A protein surface that mixes greasy side chains, polar amides and exposed backbone poses an awkward problem: a binder has to cover the grease without stranding any group that gives up water to make room. Here the surface belongs to primosomal replication protein N from Betaproteobacteria, and the binder is a 126-residue nanobody. All structures and binding effects below are computed, not measured, and may be mistaken.

The target: MLTGKLLELAALRYTPAGIPALNFRIVHHSQQVEAGSPRLVECEMPALALGQTALLLAGAKPGDALRLTGFLAAKSLKSRTPVLHVNEIEFLEGIDHGI

The starting nanobody: QVQLQESGGGLVAAGGSLRLSCAASGNISSFDRLGWYRQAPGKERELVASILSNGNTNYADSVKGRFTISRDNAKNTVYLAMASLKPEDTAVYYCAAIQLLARGKIYPANGYNMYWGQGTQVTVSS

Backbone model:
């Protein structure tokens, strides 16, 4: 599970199988307690949405707050860069995507 | 099963206008999103314009100010008015209807149905 704000979105595209797909980046900021000490945390994560999550994200804008659930996988056979594959999305702070 | 049939494509000179229509066999008011997509040779299919059930519209940056999506629920038809056409707009244009099956706060990736038309060719000559 990752909470963050939408940073960048690529254009909505479709796989050869006709599945909606959207590549994006999310930025996470939080304050955590690590070994009893407060710590500010910032990280960016490249992500891939397929299906409904891609369709909904196509209507979103940078700065929208999100909670994502999914799994990490390598970008490719040649690149070990982790990408978050989104299984579920929740829009935070009352953002309306016109369901 | 919903069937979608596009019409109104053709050959047009740069700077010209076209209006695409998409006739649906089912009630279009039952879909959460209706849209127009396009695919140029050697490119992936991309969103051009969408209209949500609440009336909100969205456009690709490349067509903003030139294209207008609309719908007529009584006629079960979705339209794309295209003005100031450019050679770069040359593509097969597809109508799509999307039904979101998921409800609540959390949206799973597989919570949707999507129906495509067969496409209509738009060719813009220079």
């Amino acid at each position: 599970m990752l909470t963050g704000k939408l940073l960048e979105l690529a254009a909505l595209r479709y796989t050869p199988a006709g599945i909606p797909a959207l590549n994006f980046r999310i930025v996470h900021h939080s304050q955590q307690v690590e070994a009893g000490s407060p710590r500010l945390v910032e990280c960016e994560m490249p992500a891939l949405a397929l299906g409904q999550t891609a369709l909904l994200l196509a209507g979103a804008k940078p700065g929208d707050a999100l909670r994502l659930t999914g799994f990490l996988a390598a970008k490719s056979l040649k690149s070990r860069t982790p990408v978050l594959h989104v299984n579920e999305i929740e829009f935070l702070e009352g953002i309306d995507h016109g369901i | 099963q919903v069937q979608l049939q596009e019409s109104g494509g053709g050959l047009v000179a740069a700077g010209g206008s076209l209006r695409l229509s998409c006739a649906a066999s089912g009630n279009i008011s039952s879909f959460d999103r209706l849209g127009w997509y396009r695919q140029a040779p050697g490119k992936e299919r991309e969103l051009v314009a969408s209209i949500l059930s609440n009336g909100n519209t969205n456009y690709a940056d490349s067509v903003k100010g030139r294209f207008t999506i609309s719908r007529d629920n009584a006629k079960n038809t979705v339209y794309l008015a295209m003005a100031s056409l450019k050679p770069e707009d040359t593509a097969v244009y597809y109508c799509a209807a999307i039904q979101l099956l998921a409800r609540g706060k959390i949206y799973p990736a597989n919570g949707y149905n999507m129906y495509w038309g067969q496409g209509t060719q738009v060719t813009v000559s220079s």

Numbering runs sequentially along each chain, without an antibody scheme, and every mutation is in the binder. At the start, the binder's long CDR3 loop lies across the target's helical Gln52, Leu55 and Leu56 and pairs with the backbone at target Asn87 and Ile89. Binder Arg33, in CDR1, reaches target Leu55, while the framework meets target Tyr14. Each round builds on the running best.

Does the binder attach better after p.Asn58Ile, p.Ile106Leu, p.Tyr107Arg and p.Gly111Ser? No, it is predicted to attach far less well. In CDR3, Tyr107 lies against target Gln52, Leu56 and Ile99, Ile106 against target Glu88 and Glu90, and Gly111 makes a backbone hydrogen bond to target Gln52. Asn58, in CDR2, only grazes the target. The variant has no reliable pose. A charge in place of the ring is a plausible culprit, but the mutations cannot be separated.

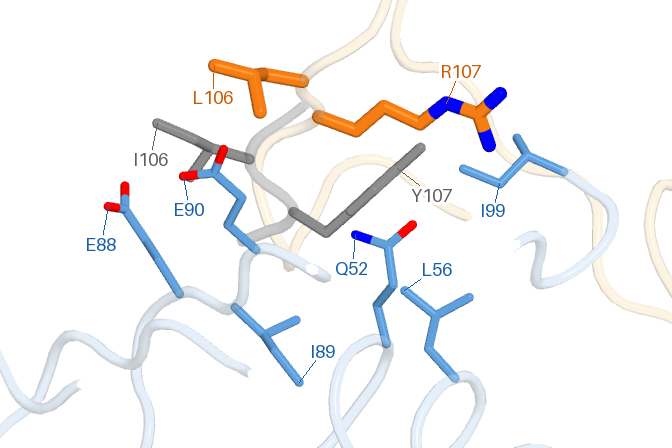
Binder p.Tyr107Arg and p.Ile106Leu overlaid near target Gln52, Leu56 and Glu90, with old side chains gray, new ones orange and target residues blue. These views use one predicted model apiece and draw its polar contacts as dashes; a bond that most other predictions lack is treated as absent in the text.

Would p.Tyr112Phe count as affinity maturation? No, it erodes predicted affinity. Tyr112, in CDR3, covers target Pro20, Gly51, Gln52 and Leu55, whereas phenylalanine touches only target Ile19 and Gly51. Binder Arg33 trades its hydrogen bond to target Leu55 for one to target Tyr14, and binder Tyr37 loses its own bond there. The hydroxyl may help seat the ring.

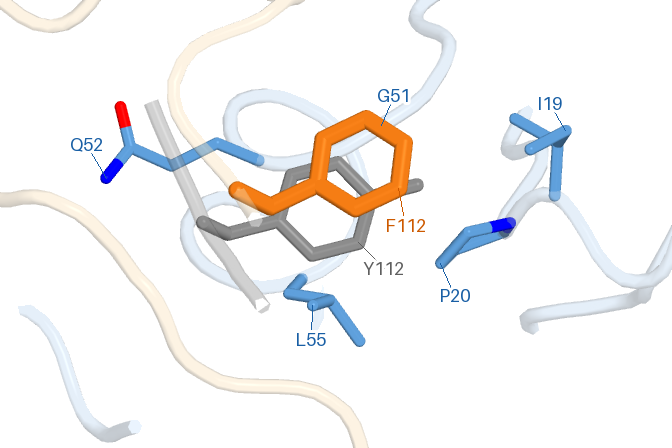
Binder p.Tyr112Phe beside target Ile19, Pro20, Gly51, Gln52 and Leu55.

Do p.Lys105Arg, p.Ile106Ser, p.Ala109Leu and p.Gly111Asn reduce affinity? Yes, computed affinity drops sharply. Lys105 and Ile106 rest on target Glu90, and Ala109 makes backbone hydrogen bonds with target Gln52 and Asn87. No dependable pose emerges after these CDR3 changes. Larger residues at 109 and 111 could crowd a close backbone approach, though neither is isolated here.

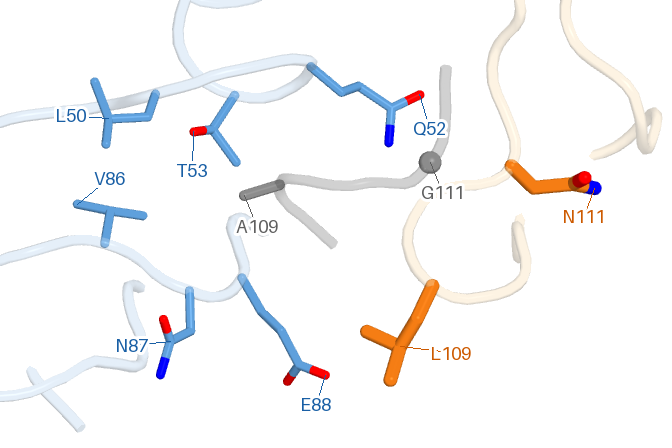
Binder p.Ala109Leu and p.Gly111Asn overlaid near target Gln52, Val86 and Asn87.

Does p.Gln99Lys make this a weaker binder? Yes, it is predicted to be weaker. Neither glutamine nor lysine at this CDR3 position keeps in touch with the target, so the contacts do not explain the loss.

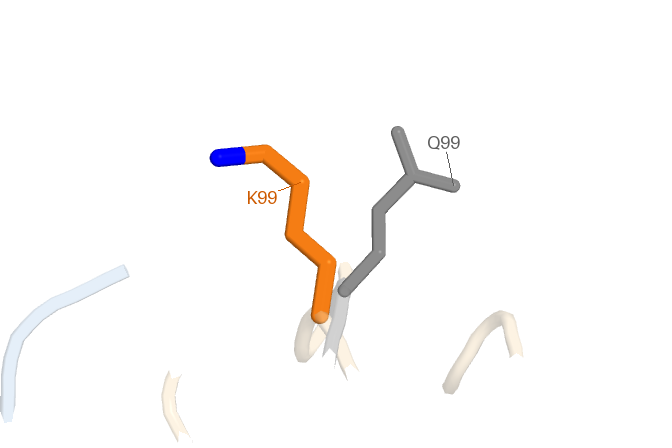
Binder p.Gln99Lys, with no target residue near enough to draw.

Does a variant with p.Ile98Tyr, p.Lys105Arg, p.Pro108Arg and p.Met114Leu retain, exceed or fall short of the running best's binding? The prediction is that it falls short. Binder Ile98 sits on target Leu55, Met114 on target Tyr14, and the backbone of Pro108 bonds to target Gln52. The new arrangement is uncertain. Losing proline might loosen CDR3, but any of the mutations could contribute.

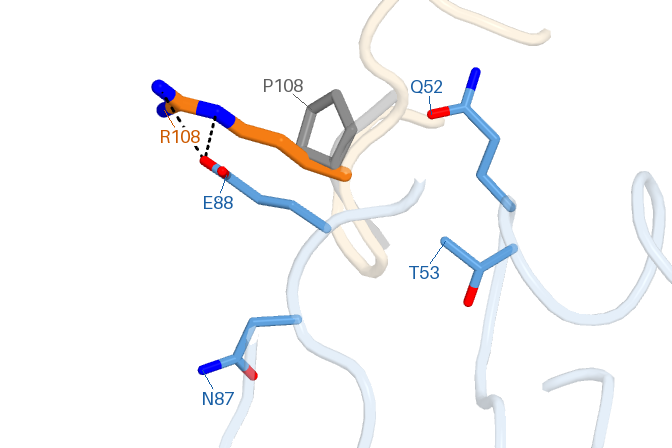
Binder p.Pro108Arg near target Gln52, Thr53, Asn87 and Glu88.

Does p.Tyr107His help the binder attach? No, modelled attachment is far poorer. Tyrosine combines side-chain packing on target Gln52, Leu56 and Ile99 with backbone pairing to target Ile89, and histidine yields no trustworthy pose. Its smaller, more polar ring may be a poor partner for those greasy neighbours.

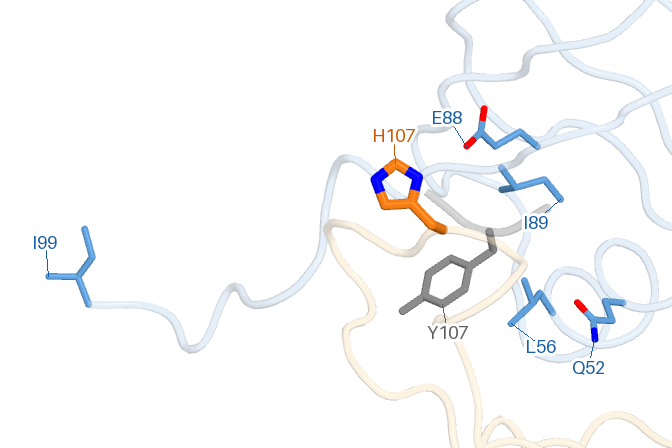
Binder p.Tyr107His among target Gln52, Leu56, Ile89 and Ile99.

Would p.Arg33Phe, p.Ile106Gln, p.Tyr107Ile and p.Tyr112Arg together mature affinity? No, predicted affinity erodes badly. The set replaces both tyrosines that lie against target Gln52, along with the side chains on target Leu55 from CDR1 and on target Glu88 and Glu90 from CDR3. With the pose unresolved, no single mutation can take the blame.

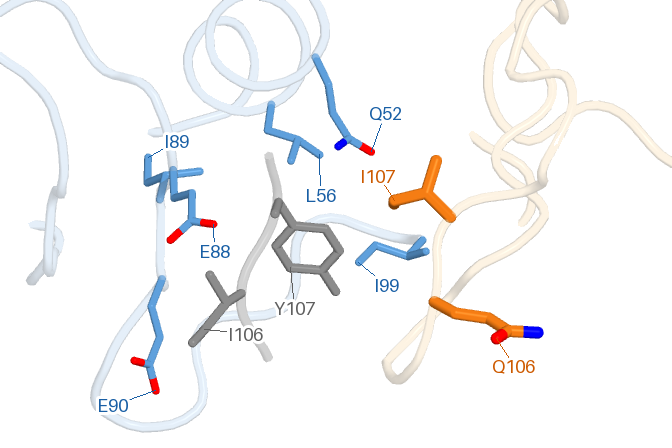
Binder p.Tyr107Ile and p.Ile106Gln overlaid near target Leu56, Glu88, Ile89 and Glu90.

Does p.Arg33Met reduce affinity? No, predicted affinity rises greatly, and this becomes the running best. Arginine touches target Leu55 and hydrogen-bonds to its backbone; methionine settles against target Tyr14. Around it, binder Ser50 gains contact with target Tyr14, binder Leu52 with target Leu12, and binder Tyr37 with target Gly18. That comes despite the loss of Tyr37's hydrogen bond and some packing by binder Tyr107 and Tyr112. A flexible, uncharged side chain probably lets this face close up without the cost of burying a charge.

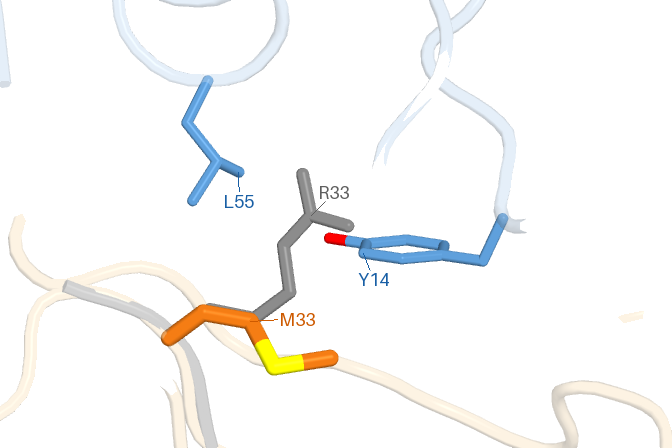
Binder p.Arg33Met with target Tyr14 and Leu55, the old binder overlaid on the new pose.

Is the binder weaker with p.Asn56Lys added? Yes, weaker in the prediction. This CDR2 position has no lasting target contact before or after, which leaves the result unexplained.

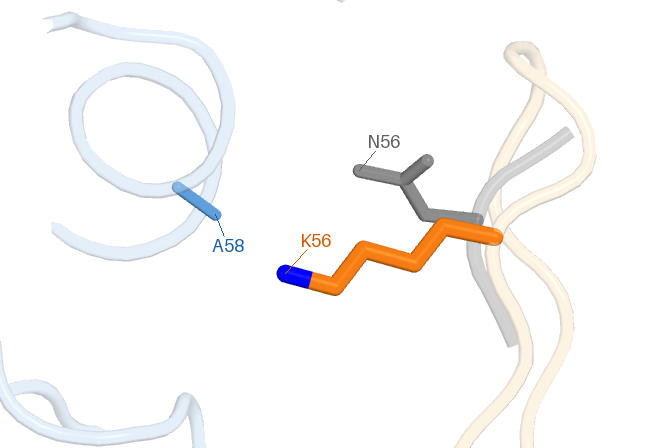
Binder p.Asn56Lys near target Ala58.

Does p.Ile98Leu retain, exceed or fall short of the running best's binding? It is predicted to fall far short. At the base of CDR3, both isomers touch target Pro20 and Leu55. Elsewhere, binder Tyr107 loses target Phe91, and binder Asn54 gains a hydrogen bond to the backbone of target Gly98. Such modest shifts hardly account for the drop, but isoleucine's branching may matter for setting the loop.

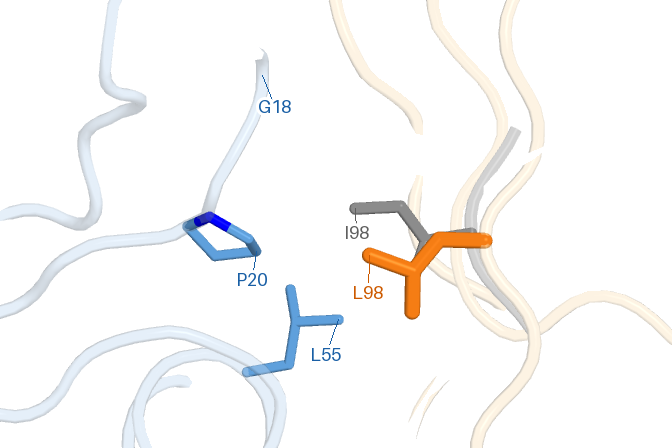
Binder p.Ile98Leu against target Gly18, Pro20 and Leu55.

Does the binder attach better with p.Asn56Glu, p.Asn58Arg, p.Ile106Leu and p.Gly111Asn? No, it is expected to attach far less well. Glu56 gains a salt bridge to target Lys61, but Arg58 gives up asparagine's hydrogen bond to the backbone of target Leu12, and binder Leu52 leaves that residue too. Leu106 keeps target Glu90 but loses Glu88, while Asn111 preserves the backbone bond to target Gln52. The new charge pair apparently cannot offset the other changes.

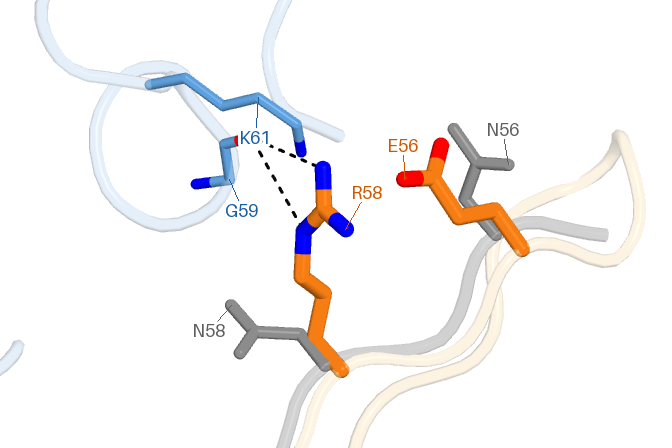
Binder p.Asn58Arg and p.Asn56Glu near target Gly59 and Lys61, the old binder overlaid on the new pose.

Would p.Tyr107Phe be an affinity-maturing change? No, it erodes computed affinity severely. Tyr107 now nestles among target Gln52, Leu56, Ile89, Phe91 and His97, and the phenylalanine variant cannot be placed with confidence. The hydroxyl has no identified hydrogen bond to the target, so the contacts offer no clear reason.

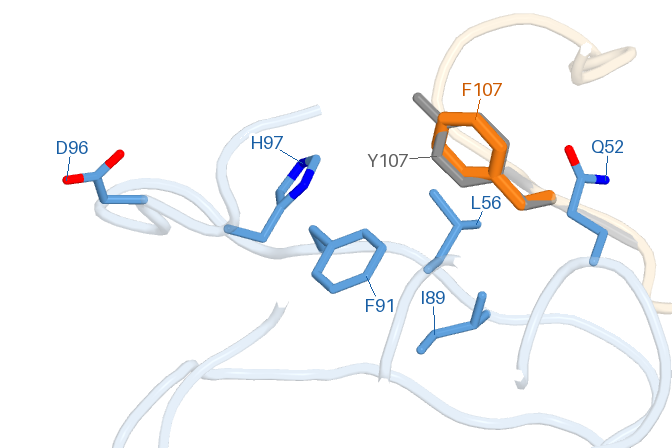
Binder p.Tyr107Phe among target Gln52, Leu56, Ile89, Phe91 and His97.

Do p.Leu52Met, p.Leu101Val, p.Tyr107Arg and p.Pro108Phe lower affinity? Yes, predicted affinity falls steeply. Binder Leu52, in CDR2, touches target Leu12 and Ile99, and Leu101 only brushes target Gln52. The other mutations remove the ring and the proline beside the backbone pairing to target Ile89. No convincing pose remains. Arginine again seems ill suited to that greasy spot, although it is not tested alone.

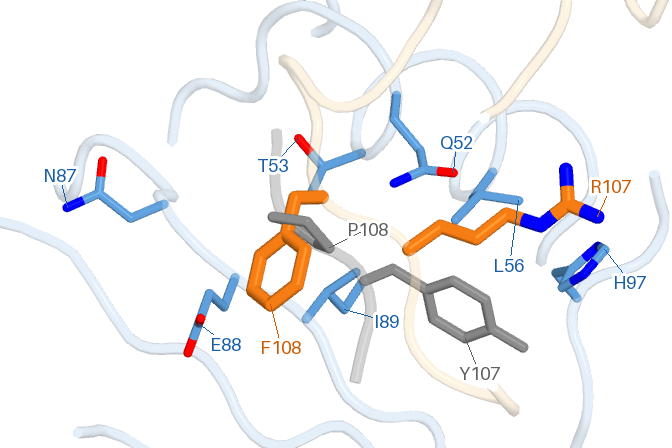
Binder p.Tyr107Arg and p.Pro108Phe overlaid near target Gln52, Leu56, Asn87 and Ile89.

Do p.Asp32Ser, p.Asn54His, p.Lys105Arg and p.Tyr107Phe make a weaker binder? No, a stronger one by prediction, and all four join Met33 in the running best. Phe107 keeps tyrosine's neighbours and its backbone pairing with target Ile89. Ser32, in CDR1, and Arg105 only skim the target, His54 in CDR2 loses asparagine's glancing contact, and binder Asn58 loses its bond to target Leu12. None of this explains the gain. Since p.Tyr107Phe fares badly alone, its effect seems to depend on its companions, and the credit belongs to the set.

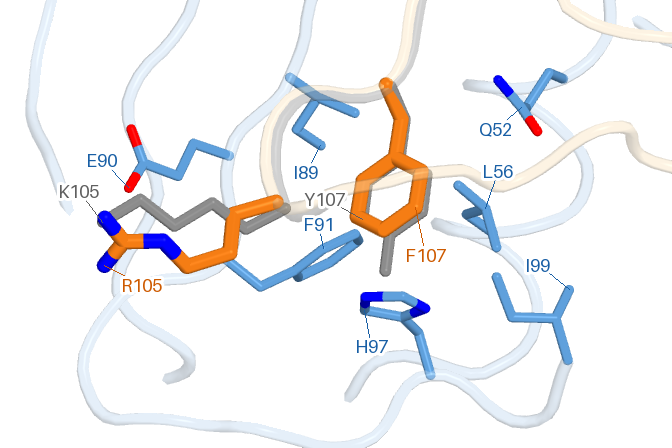
Binder p.Tyr107Phe and p.Lys105Arg near target Leu56, Ile89, Glu90, Phe91 and His97.

Does p.Gly111Gln retain, exceed or fall short of the running best's binding? Its modelled binding falls far short. Glycine by now only grazes target Gln52, and glutamine makes a backbone hydrogen bond there. Binder Ser50 and Asn58 gain hydrogen bonds too. However, binder Ala102 loses its bond to target Gln52, Ile106 leaves target Glu90, and framework Glu44 leaves target Pro16. Adding a side chain may distort a turn that needs glycine's freedom.

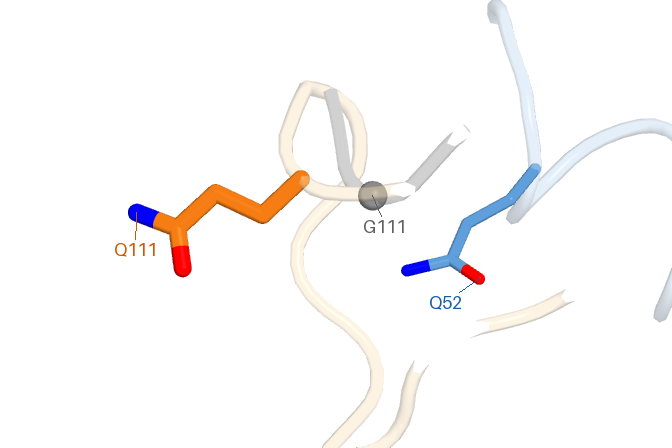
Binder p.Gly111Gln beside target Gln52.

Does p.Ile98Val improve attachment? No, the binder is predicted to attach far less well. Isoleucine spans target Pro20 and Leu55, while valine gives no settled pose. Valine keeps the branching but is a carbon shorter, and leucine keeps the size but moves the branch, so this site seems to need both length and shape.

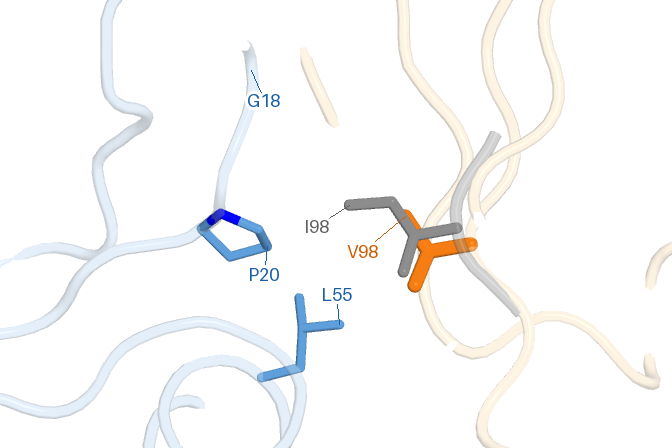
Binder p.Ile98Val near target Gly18, Pro20 and Leu55.

Would p.Pro108Tyr mature affinity? No, predicted affinity erodes heavily. Tyrosine keeps the backbone hydrogen bond to target Gln52 and adds contact with target Glu88, but binder Ala102 loses its bond to target Gln52. Proline's restraint on the loop is probably worth more than the extra contact.

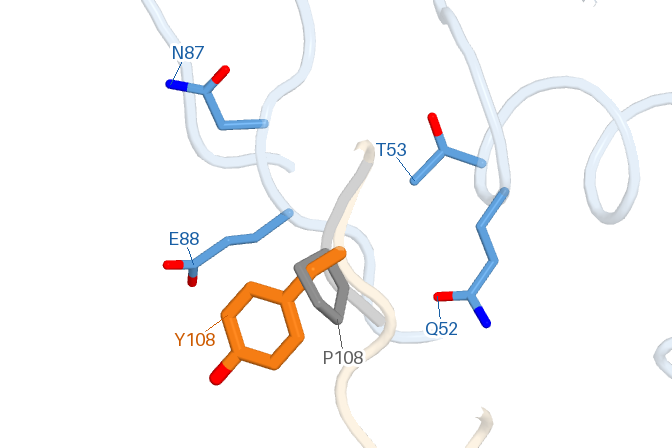
Binder p.Pro108Tyr near target Gln52, Thr53, Asn87 and Glu88.

The best design overall carries p.Asp32Ser, p.Arg33Met, p.Asn54His, p.Lys105Arg and p.Tyr107Phe. It is predicted to bind far better than the start, with a confidently modelled interface.

Its sequence: QVQLQESGGGLVAAGGSLRLSCAASGNISSFSMLGWYRQAPGKERELVASILSHGNTNYADSVKGRFTISRDNAKNTVYLAMASLKPEDTAVYYCAAIQLLARGRIFPANGYNMYWGQGTQVTVSS

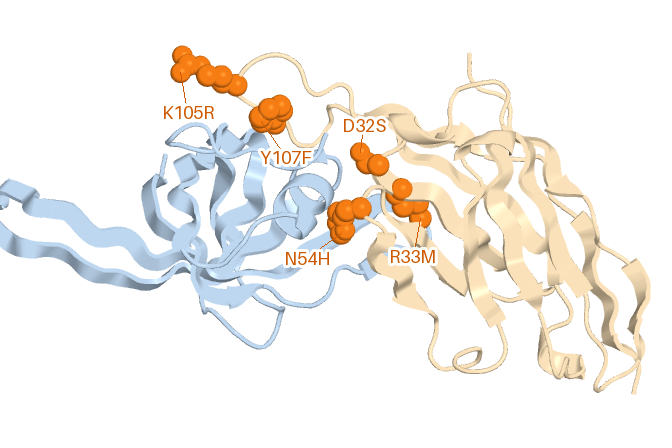
The whole final complex, target pale blue and binder pale orange, with side chains that differ from the start as orange spheres.

For this target, the predictions favor a CDR3 that presents its backbone precisely: binder Ala102, Pro108 and Ala109 to target Gln52, Ala109 also to target Asn87, and residue 107 to target Ile89. Proline at 108 and glycine at 111 appear to support that shape. Binder position 107 wants a six-membered aromatic ring among target Leu56, Ile89 and Phe91, with phenylalanine favored only alongside its companion mutations. Position 98 wants isoleucine against target Pro20 and Leu55, and 112 prefers tyrosine beside target Gly51 and Gln52. Binder Leu100 and Ile106 add packing on the target's helix and glutamates, respectively.

The clearest predicted gain comes from uncharged methionine at binder position 33, against target Tyr14 and Leu55, with framework and CDR2 residues covering the surface around target Leu12, Tyr14 and Gly18. The predictions discourage histidine or arginine at binder 107, bulk at 108 or 111, lysine at 56 or 99, and even near-identical substitutes at 98. Here a new hydrogen bond or salt bridge is no assurance of better predicted binding when existing contacts are lost along the way.